Interviewer: F37 stands out on this target, an aromatic ring in a helical site that three side chains of the starting binder already touch. The target is a DUF5082 domain-containing protein from Clostridium, and the binder is a 91-residue minibinder.
Target sequence: MSHKSIMRQIRKYEKLKSETEEELKIYEKRLENLLAFKARFISGKEEFDYNINHRRVRAENVGSMSKHIKSGQAYCKGMLEDLTGEKYQMAVKNINSISESIEIVIKCLEEKIEDLKAQIAEYDRIIEDLYDELDRDDD
Starting binder: DEMTEEEQEELIDESVDEVVDKFAPDASEEVKEKIKEEVKSRVVFTSDKSIAKFLIFAAIFVVIAEYAGLSNPEVLLDLLLSAYAIVQSKS
What surrounds that ring?

Designer: On the target, F41 and I98 extend the greasy surface, while R30, K87 and R55 add positive charge and E47 negative charge. The binder meets them mainly through helices 3 and 4. Nothing here has been tested experimentally: the structures and the outcomes alike are model predictions.

Interviewer: The first step is V43D+A58Y. V43, in a loop, only grazes the target's K87; A58, on helix 3, lightly touches N94 and I98. In the model, does the pair tighten or loosen the complex?

Designer: It loosens the predicted complex, so the parent stays. D43 forms a salt bridge with K87 and Y58 packs against N94 and I98, but the pose shifts, and R42 and V44 lose their target contacts. Perhaps the bulky tyrosine forces that shift, though the pair can't be separated.

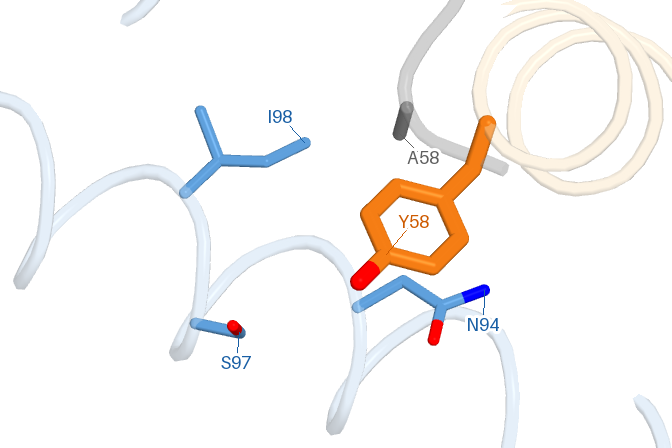
A58Y beside target residues N94, S97 and I98, with the old side chain gray, the new one orange and the target blue. Each close-up shows one of several predicted models, with close polar atoms joined by dashes; some don't hold up in repeat predictions, and the text doesn't count them.

Interviewer: Next, F54L+F57H, both on helix 3. F54 packs against the target's F41, G44, K45 and I95; F57 against F37, F41 and I98. Does binding survive intact?

Designer: No, it weakens greatly in the prediction, and the parent is kept. The model finds no placement it trusts, so new contacts can't be read. Both mutations remove an aromatic ring, and histidine is also more polar, which plausibly suits this greasy surface poorly.

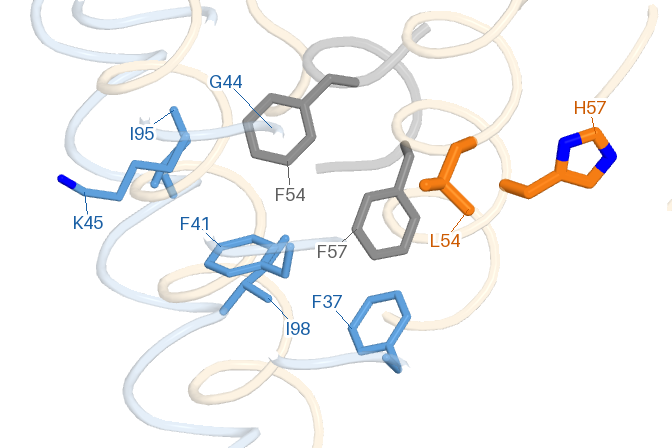
F54L and F57H laid onto the earlier design's pose, near target residues F37, F41, K45, I95 and I98.

Interviewer: Now helix 4, with L80V+L81V. L80 lightly touches the target's L34, F37, I98 and I102, and L81 packs on F37. Is this variant an improvement over the parent?

Designer: No, it's a large step backward by prediction, and the parent stands. Again the modelled pose is too uncertain to yield contacts. Valine is shorter than leucine, so the two may fill the space around F37 less well.

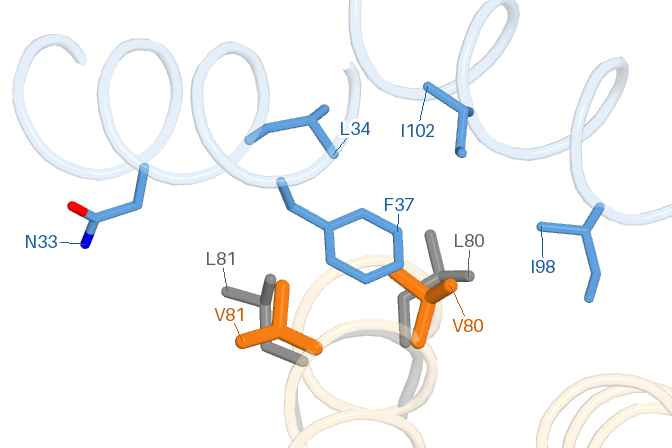
L80V and L81V near target residues N33, L34, F37, I98 and I102.

Interviewer: The next step is A58Y+Y84F. A58 still only brushes N94 and I98, while Y84, on helix 4, packs on F37. Is binding lost?

Designer: Yes, predicted binding declines sharply, and the parent is unchanged. No reliable contacts emerge. Y84F removes only a hydroxyl, while A58Y adds a large ring, so bulk at 58 is a reasonable suspect, but not a proven one.

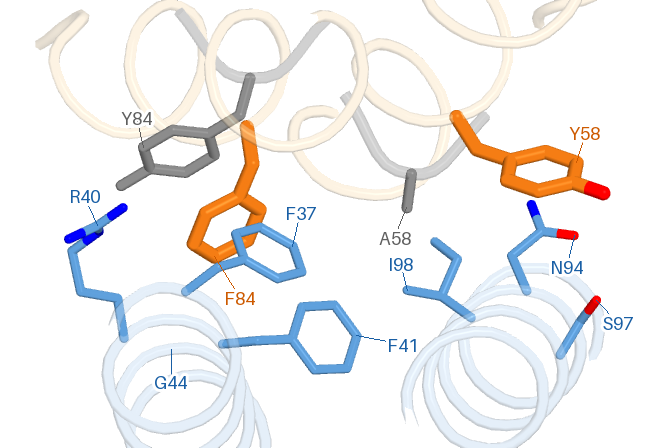
Y84F and A58Y near target residues F37, R40, F41, N94 and I98.

Interviewer: Position 58 returns in A58L+L77E. A58 has those same light contacts; L77, on helix 4, packs against the target's R30, L34 and V105. Which describes the variant better, a stronger binder than the parent or a weaker one?

Designer: A stronger one, by prediction, and both mutations carry forward into a new parent. L58 packs on F41, N94, I95 and I98. E77 gives up L34 but forms a salt bridge with R30 and keeps V105. Added greasy contact and opposite charges both fit the gain; their shares are unknown.

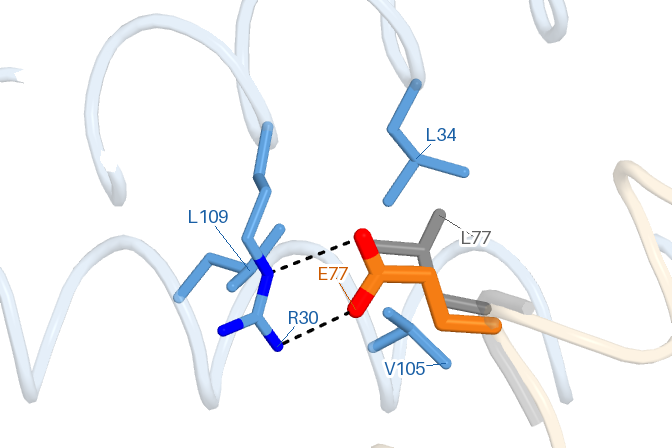
L77E near target residues R30, L34, V105 and L109.

Interviewer: From that parent, F54P+L58V. F54 now also reaches the target's F48, and L58 has the contacts you just listed. Does the model show a tighter or a looser complex?

Designer: A much looser one, so the parent remains. The predicted pose is not dependable enough to show contacts. Proline tends to disrupt helices, and position 54 sits in one, which is a likely reason; valine's smaller size may add to it.

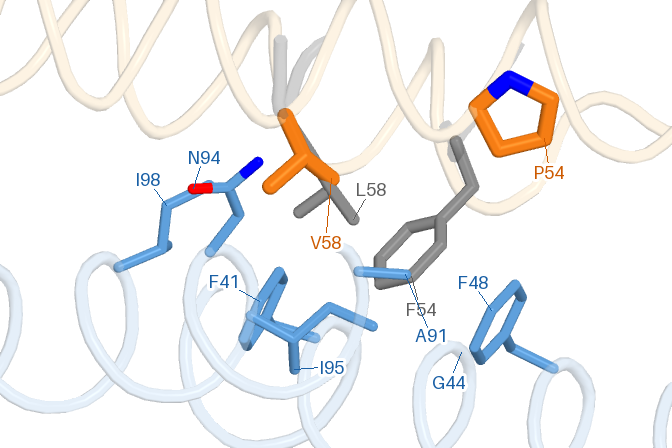
L58V and F54P near target residues F41, F48, A91, N94, I95 and I98.

Interviewer: Next, I51V+L80Q. I51, on helix 3, packs on the target's E47 and N51; L80 now packs on F37 and I102. Does binding come through intact?

Designer: No, the prediction is much weaker binding, and the parent holds. The contacts can't be resolved with confidence. I51V is a small trim, whereas L80Q puts a polar group among greasy residues, so I'd suspect the glutamine, without proof.

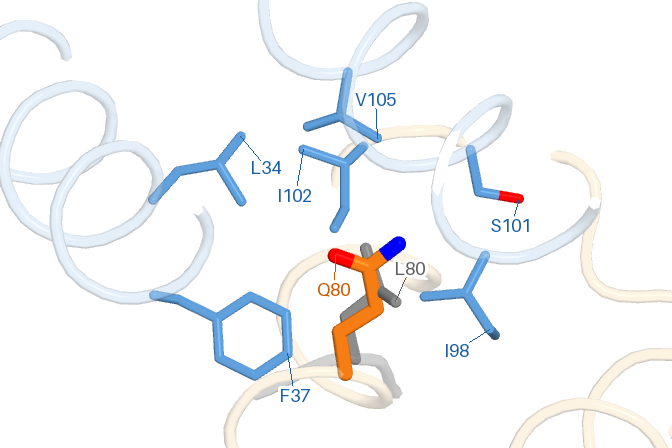
L80Q near target residues L34, F37, I98, I102 and V105.

Interviewer: Then D48N+L55Q. D48, in a loop, sits near the target's E47, a like charge; L55, on helix 3, packs on F48. Is it an improvement over the parent?

Designer: No, it's predicted to be on par, so the parent stays. N48 barely meets E47, and Q55 still packs on F48. Removing the like charge brings no visible benefit, perhaps because that contact matters little.

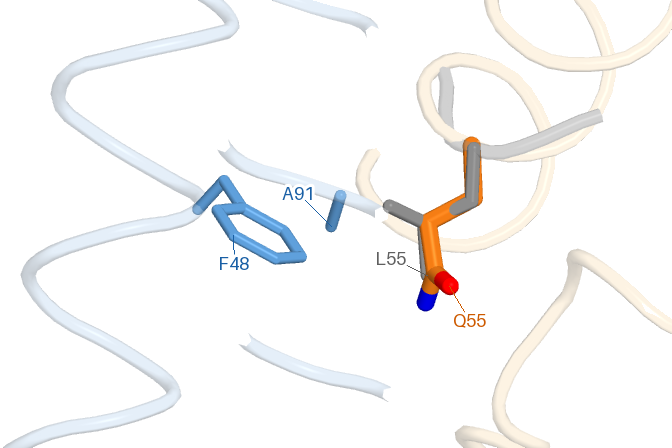
L55Q near target residues F48 and A91.

Interviewer: Now T46D+L81W. T46, a loop residue, hydrogen-bonds to the target's R55, and L81 packs on F37. Is binding lost?

Designer: Yes, the model predicts a large decline, and the parent is retained. Yet D46 forms a salt bridge with R55, and W81 packs on both N33 and F37. The contacts don't explain the loss; tryptophan's bulk is only a possible cause.

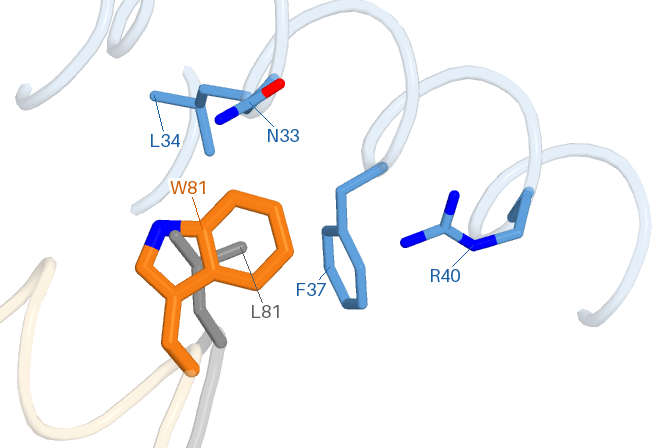
L81W near target residues N33, L34, F37 and R40.

Interviewer: The next step is R42Q+I51E. R42, on helix 2, packs on the target's M90; I51 packs on E47 and N51. Is this a stronger binder than the parent, or a weaker one?

Designer: A stronger one in the prediction, and the pair becomes the new parent. Q42 keeps M90 and gains a hydrogen bond to N94. E51 packs on N51 and forms a salt bridge with R55. The added polar and charged pairing plausibly helps, but the pair shares the credit.

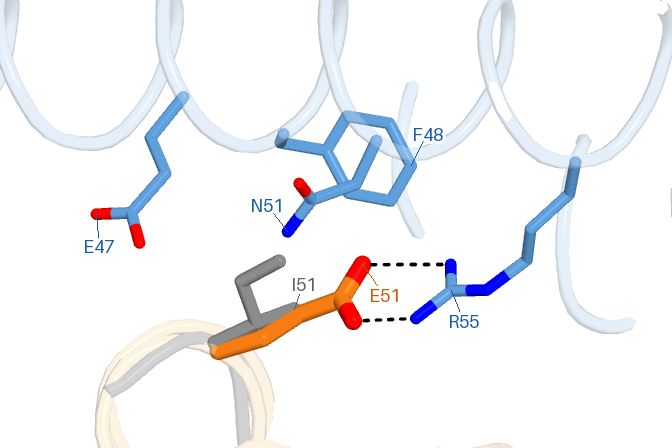
I51E near target residues E47, F48, N51 and R55.

Interviewer: On that parent, L55R+V62S, both on helix 3. L55 packs on the target's F48, and V62 on N94 and I98. Does the modelled complex tighten or loosen?

Designer: Neither; it's predicted to be about unchanged, and the parent stays. R55 of the binder still packs on F48, though near the target's own R55, a like charge. S62 swaps packing for a hydrogen bond to N94, which may offset the lost greasy contact.

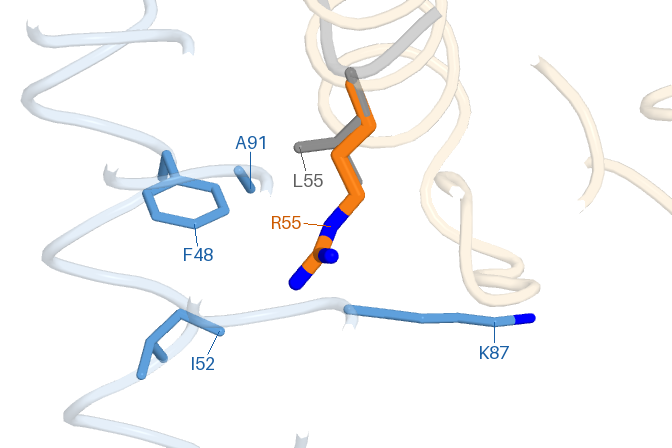
L55R near target residues F48, I52, K87 and A91.

Interviewer: Then V43Q+I86A. V43 grazes K87, and I86, on helix 4, has no steady target contact. Does binding survive?

Designer: It weakens, by prediction, and the parent is kept. Q43 still grazes K87 and A86 still touches nothing on the target, so the interface doesn't explain the drop. I86 might support the binder's own fold.

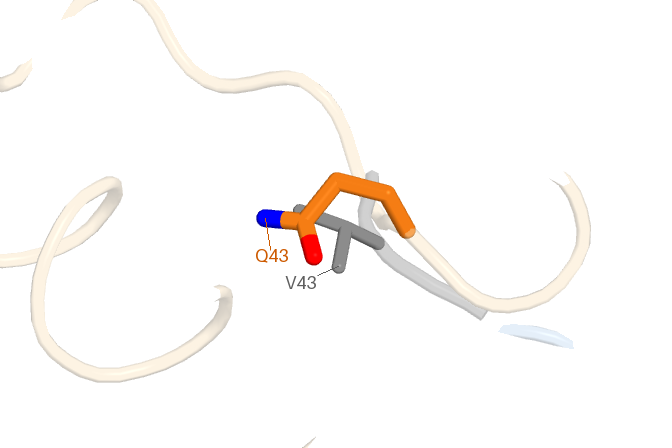
V43Q in its loop, with no target residue close enough to be drawn.

Interviewer: V43Q comes back with E9N. E9, on helix 1, has no steady target contact. Is this pair an improvement over the parent?

Designer: No, it's on par in the model, and the parent stays. N9 touches nothing and Q43 still only grazes K87. Since V43Q is tolerated here, I86A looks the likelier problem in the previous pair, though that compares two different pairs.

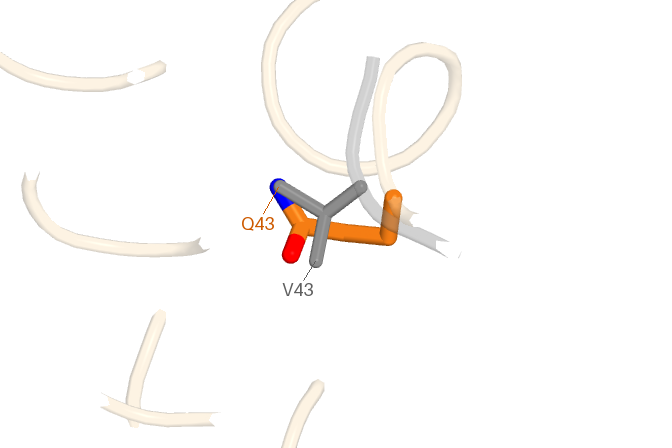
V43Q again, this time paired with E9N, with no target residue near enough to be drawn.

Interviewer: Next, V44E+F57M. V44, in the loop, packs on K87; F57 packs on F37, F41 and I98. Is binding lost?

Designer: Yes, it's predicted to drop sharply, so the parent stands. E44 still packs on K87, but M57 only skims F41 and I98 and loses F37. The missing aromatic ring is the likelier reason, though the pair isn't separated.

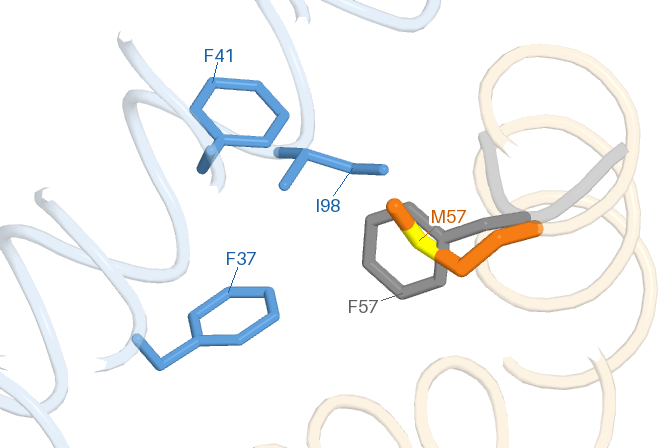
F57M near target residues F37, F41 and I98.

Interviewer: L55R returns with L70I. L55 packs on F48, while L70, in a loop, has no steady target contact. Is the variant stronger or weaker than the parent?

Designer: Neither; predicted binding is equivalent, and the parent remains. The new arginine again packs on F48 near the target's R55, and I70 stays clear of the target. Arginine's long chain may keep enough contact to offset the like charge.

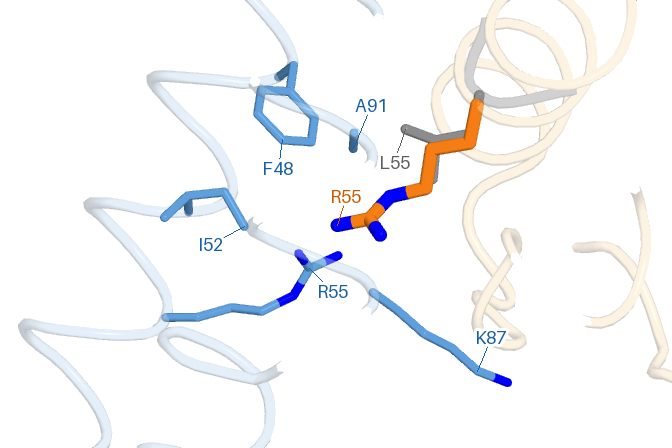
L55R, here paired with L70I, near target residues F48, I52, R55, K87 and A91.

Interviewer: Now L58A+E77L, which restores the starting residues at both positions. L58 packs on F41, N94, I95 and I98; E77 has its salt bridge with R30 and packs on V105 and L109. Does the complex tighten or loosen?

Designer: It loosens greatly in the model, and the parent is kept. A58 barely reaches N94 and I98, while L77 regains L34 but gives up the salt bridge. Lost greasy contact and lost charge pairing both fit, and the result agrees with the earlier gain from the reverse pair.

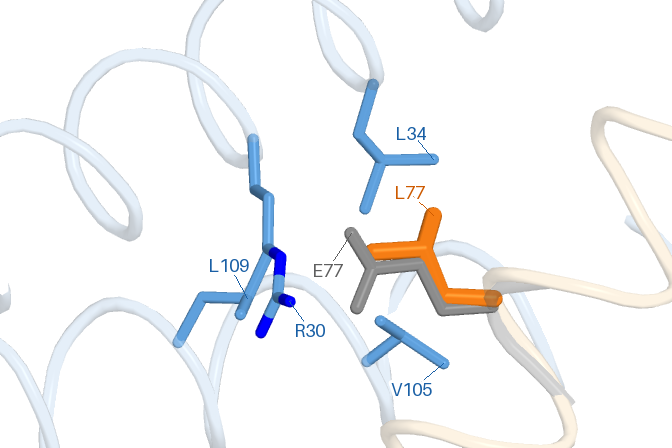
E77L near target residues R30, L34, V105 and L109.

Interviewer: Then L76V+L80Y on helix 4. L76 lightly touches V105, and L80 packs on F37 and I102. Does binding hold?

Designer: No, it's predicted to weaken greatly, so the parent stays. No trustworthy pose appears, and the contacts stay unknown. Tyrosine is larger and more polar than leucine, and may not fit at 80.

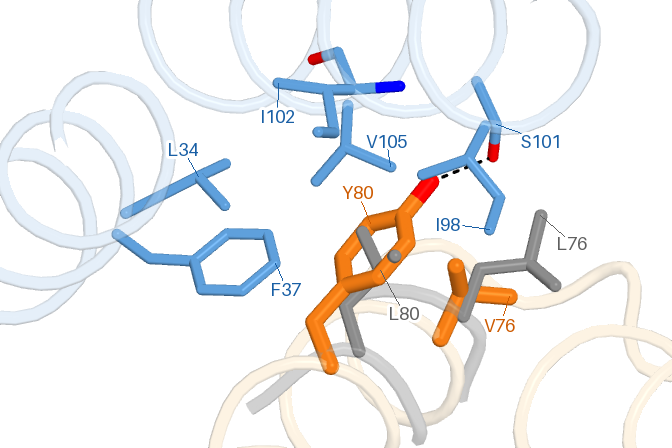
L80Y and L76V near target residues L34, F37, I98, I102 and V105.

Interviewer: And Q42R+E51T? Q42 packs on M90 and hydrogen-bonds to N94; E51 packs on N51 and pairs with R55. Is it an improvement over the parent?

Designer: No, it's a step backward by prediction. R42 keeps M90 but loses N94, and T51 hydrogen-bonds to N51 but loses R55. Losing the salt bridge is a plausible reason, with the share of each mutation unresolved.

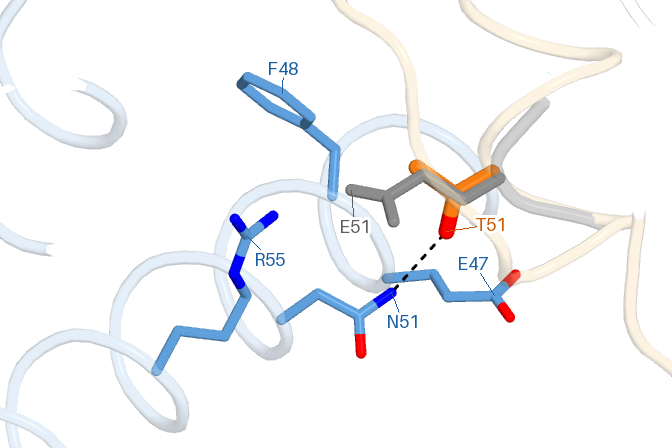
E51T near target residues E47, F48, N51 and R55.

Interviewer: So which design is best overall?

Designer: The parent carrying R42Q, I51E, A58L and L77E. It's predicted to bind far better than the start, with a confidently modelled interface.
Final binder: DEMTEEEQEELIDESVDEVVDKFAPDASEEVKEKIKEEVKSQVVFTSDKSEAKFLIFLAIFVVIAEYAGLSNPEVLEDLLLSAYAIVQSKS

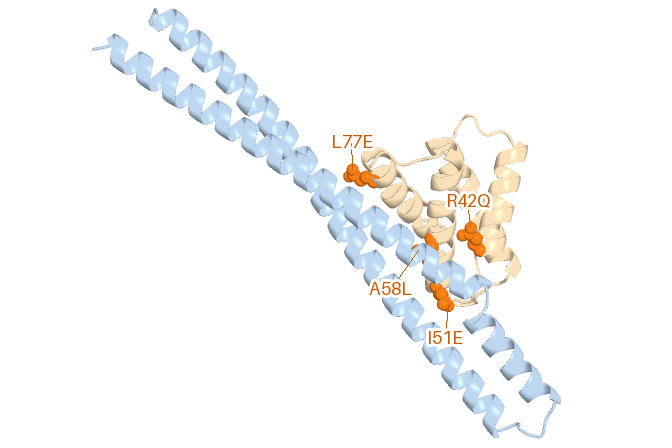
The whole final complex, target pale blue and binder pale orange, with the side chains that differ from the start as orange spheres.

Interviewer: What does this target want from a binder?

Designer: The predictions favor a greasy core on helices 3 and 4. Positions 54 and 57 appear to need phenylalanine, against F41 and its neighbors; every replacement tried there sits in a pair that falls sharply. Leucine is favored at 58, 80 and 81: smaller or bulkier choices at 58 and 81, and valine, glutamine or tyrosine at 80, all appear in losing pairs.

Around that core, the predictions favor charge and polarity matched to the target: glutamate at 77 facing R30, glutamate at 51 facing R55, and glutamine at 42 near N94. Those gains came in pairs, so individual credit stays open. Position 55 is forgiving, accepting glutamine or arginine while still covering F48. What to avoid is proline at 54, polar groups at 80, and trusting a new contact by itself: D43 and D46 both gain salt bridges in variants predicted to bind worse.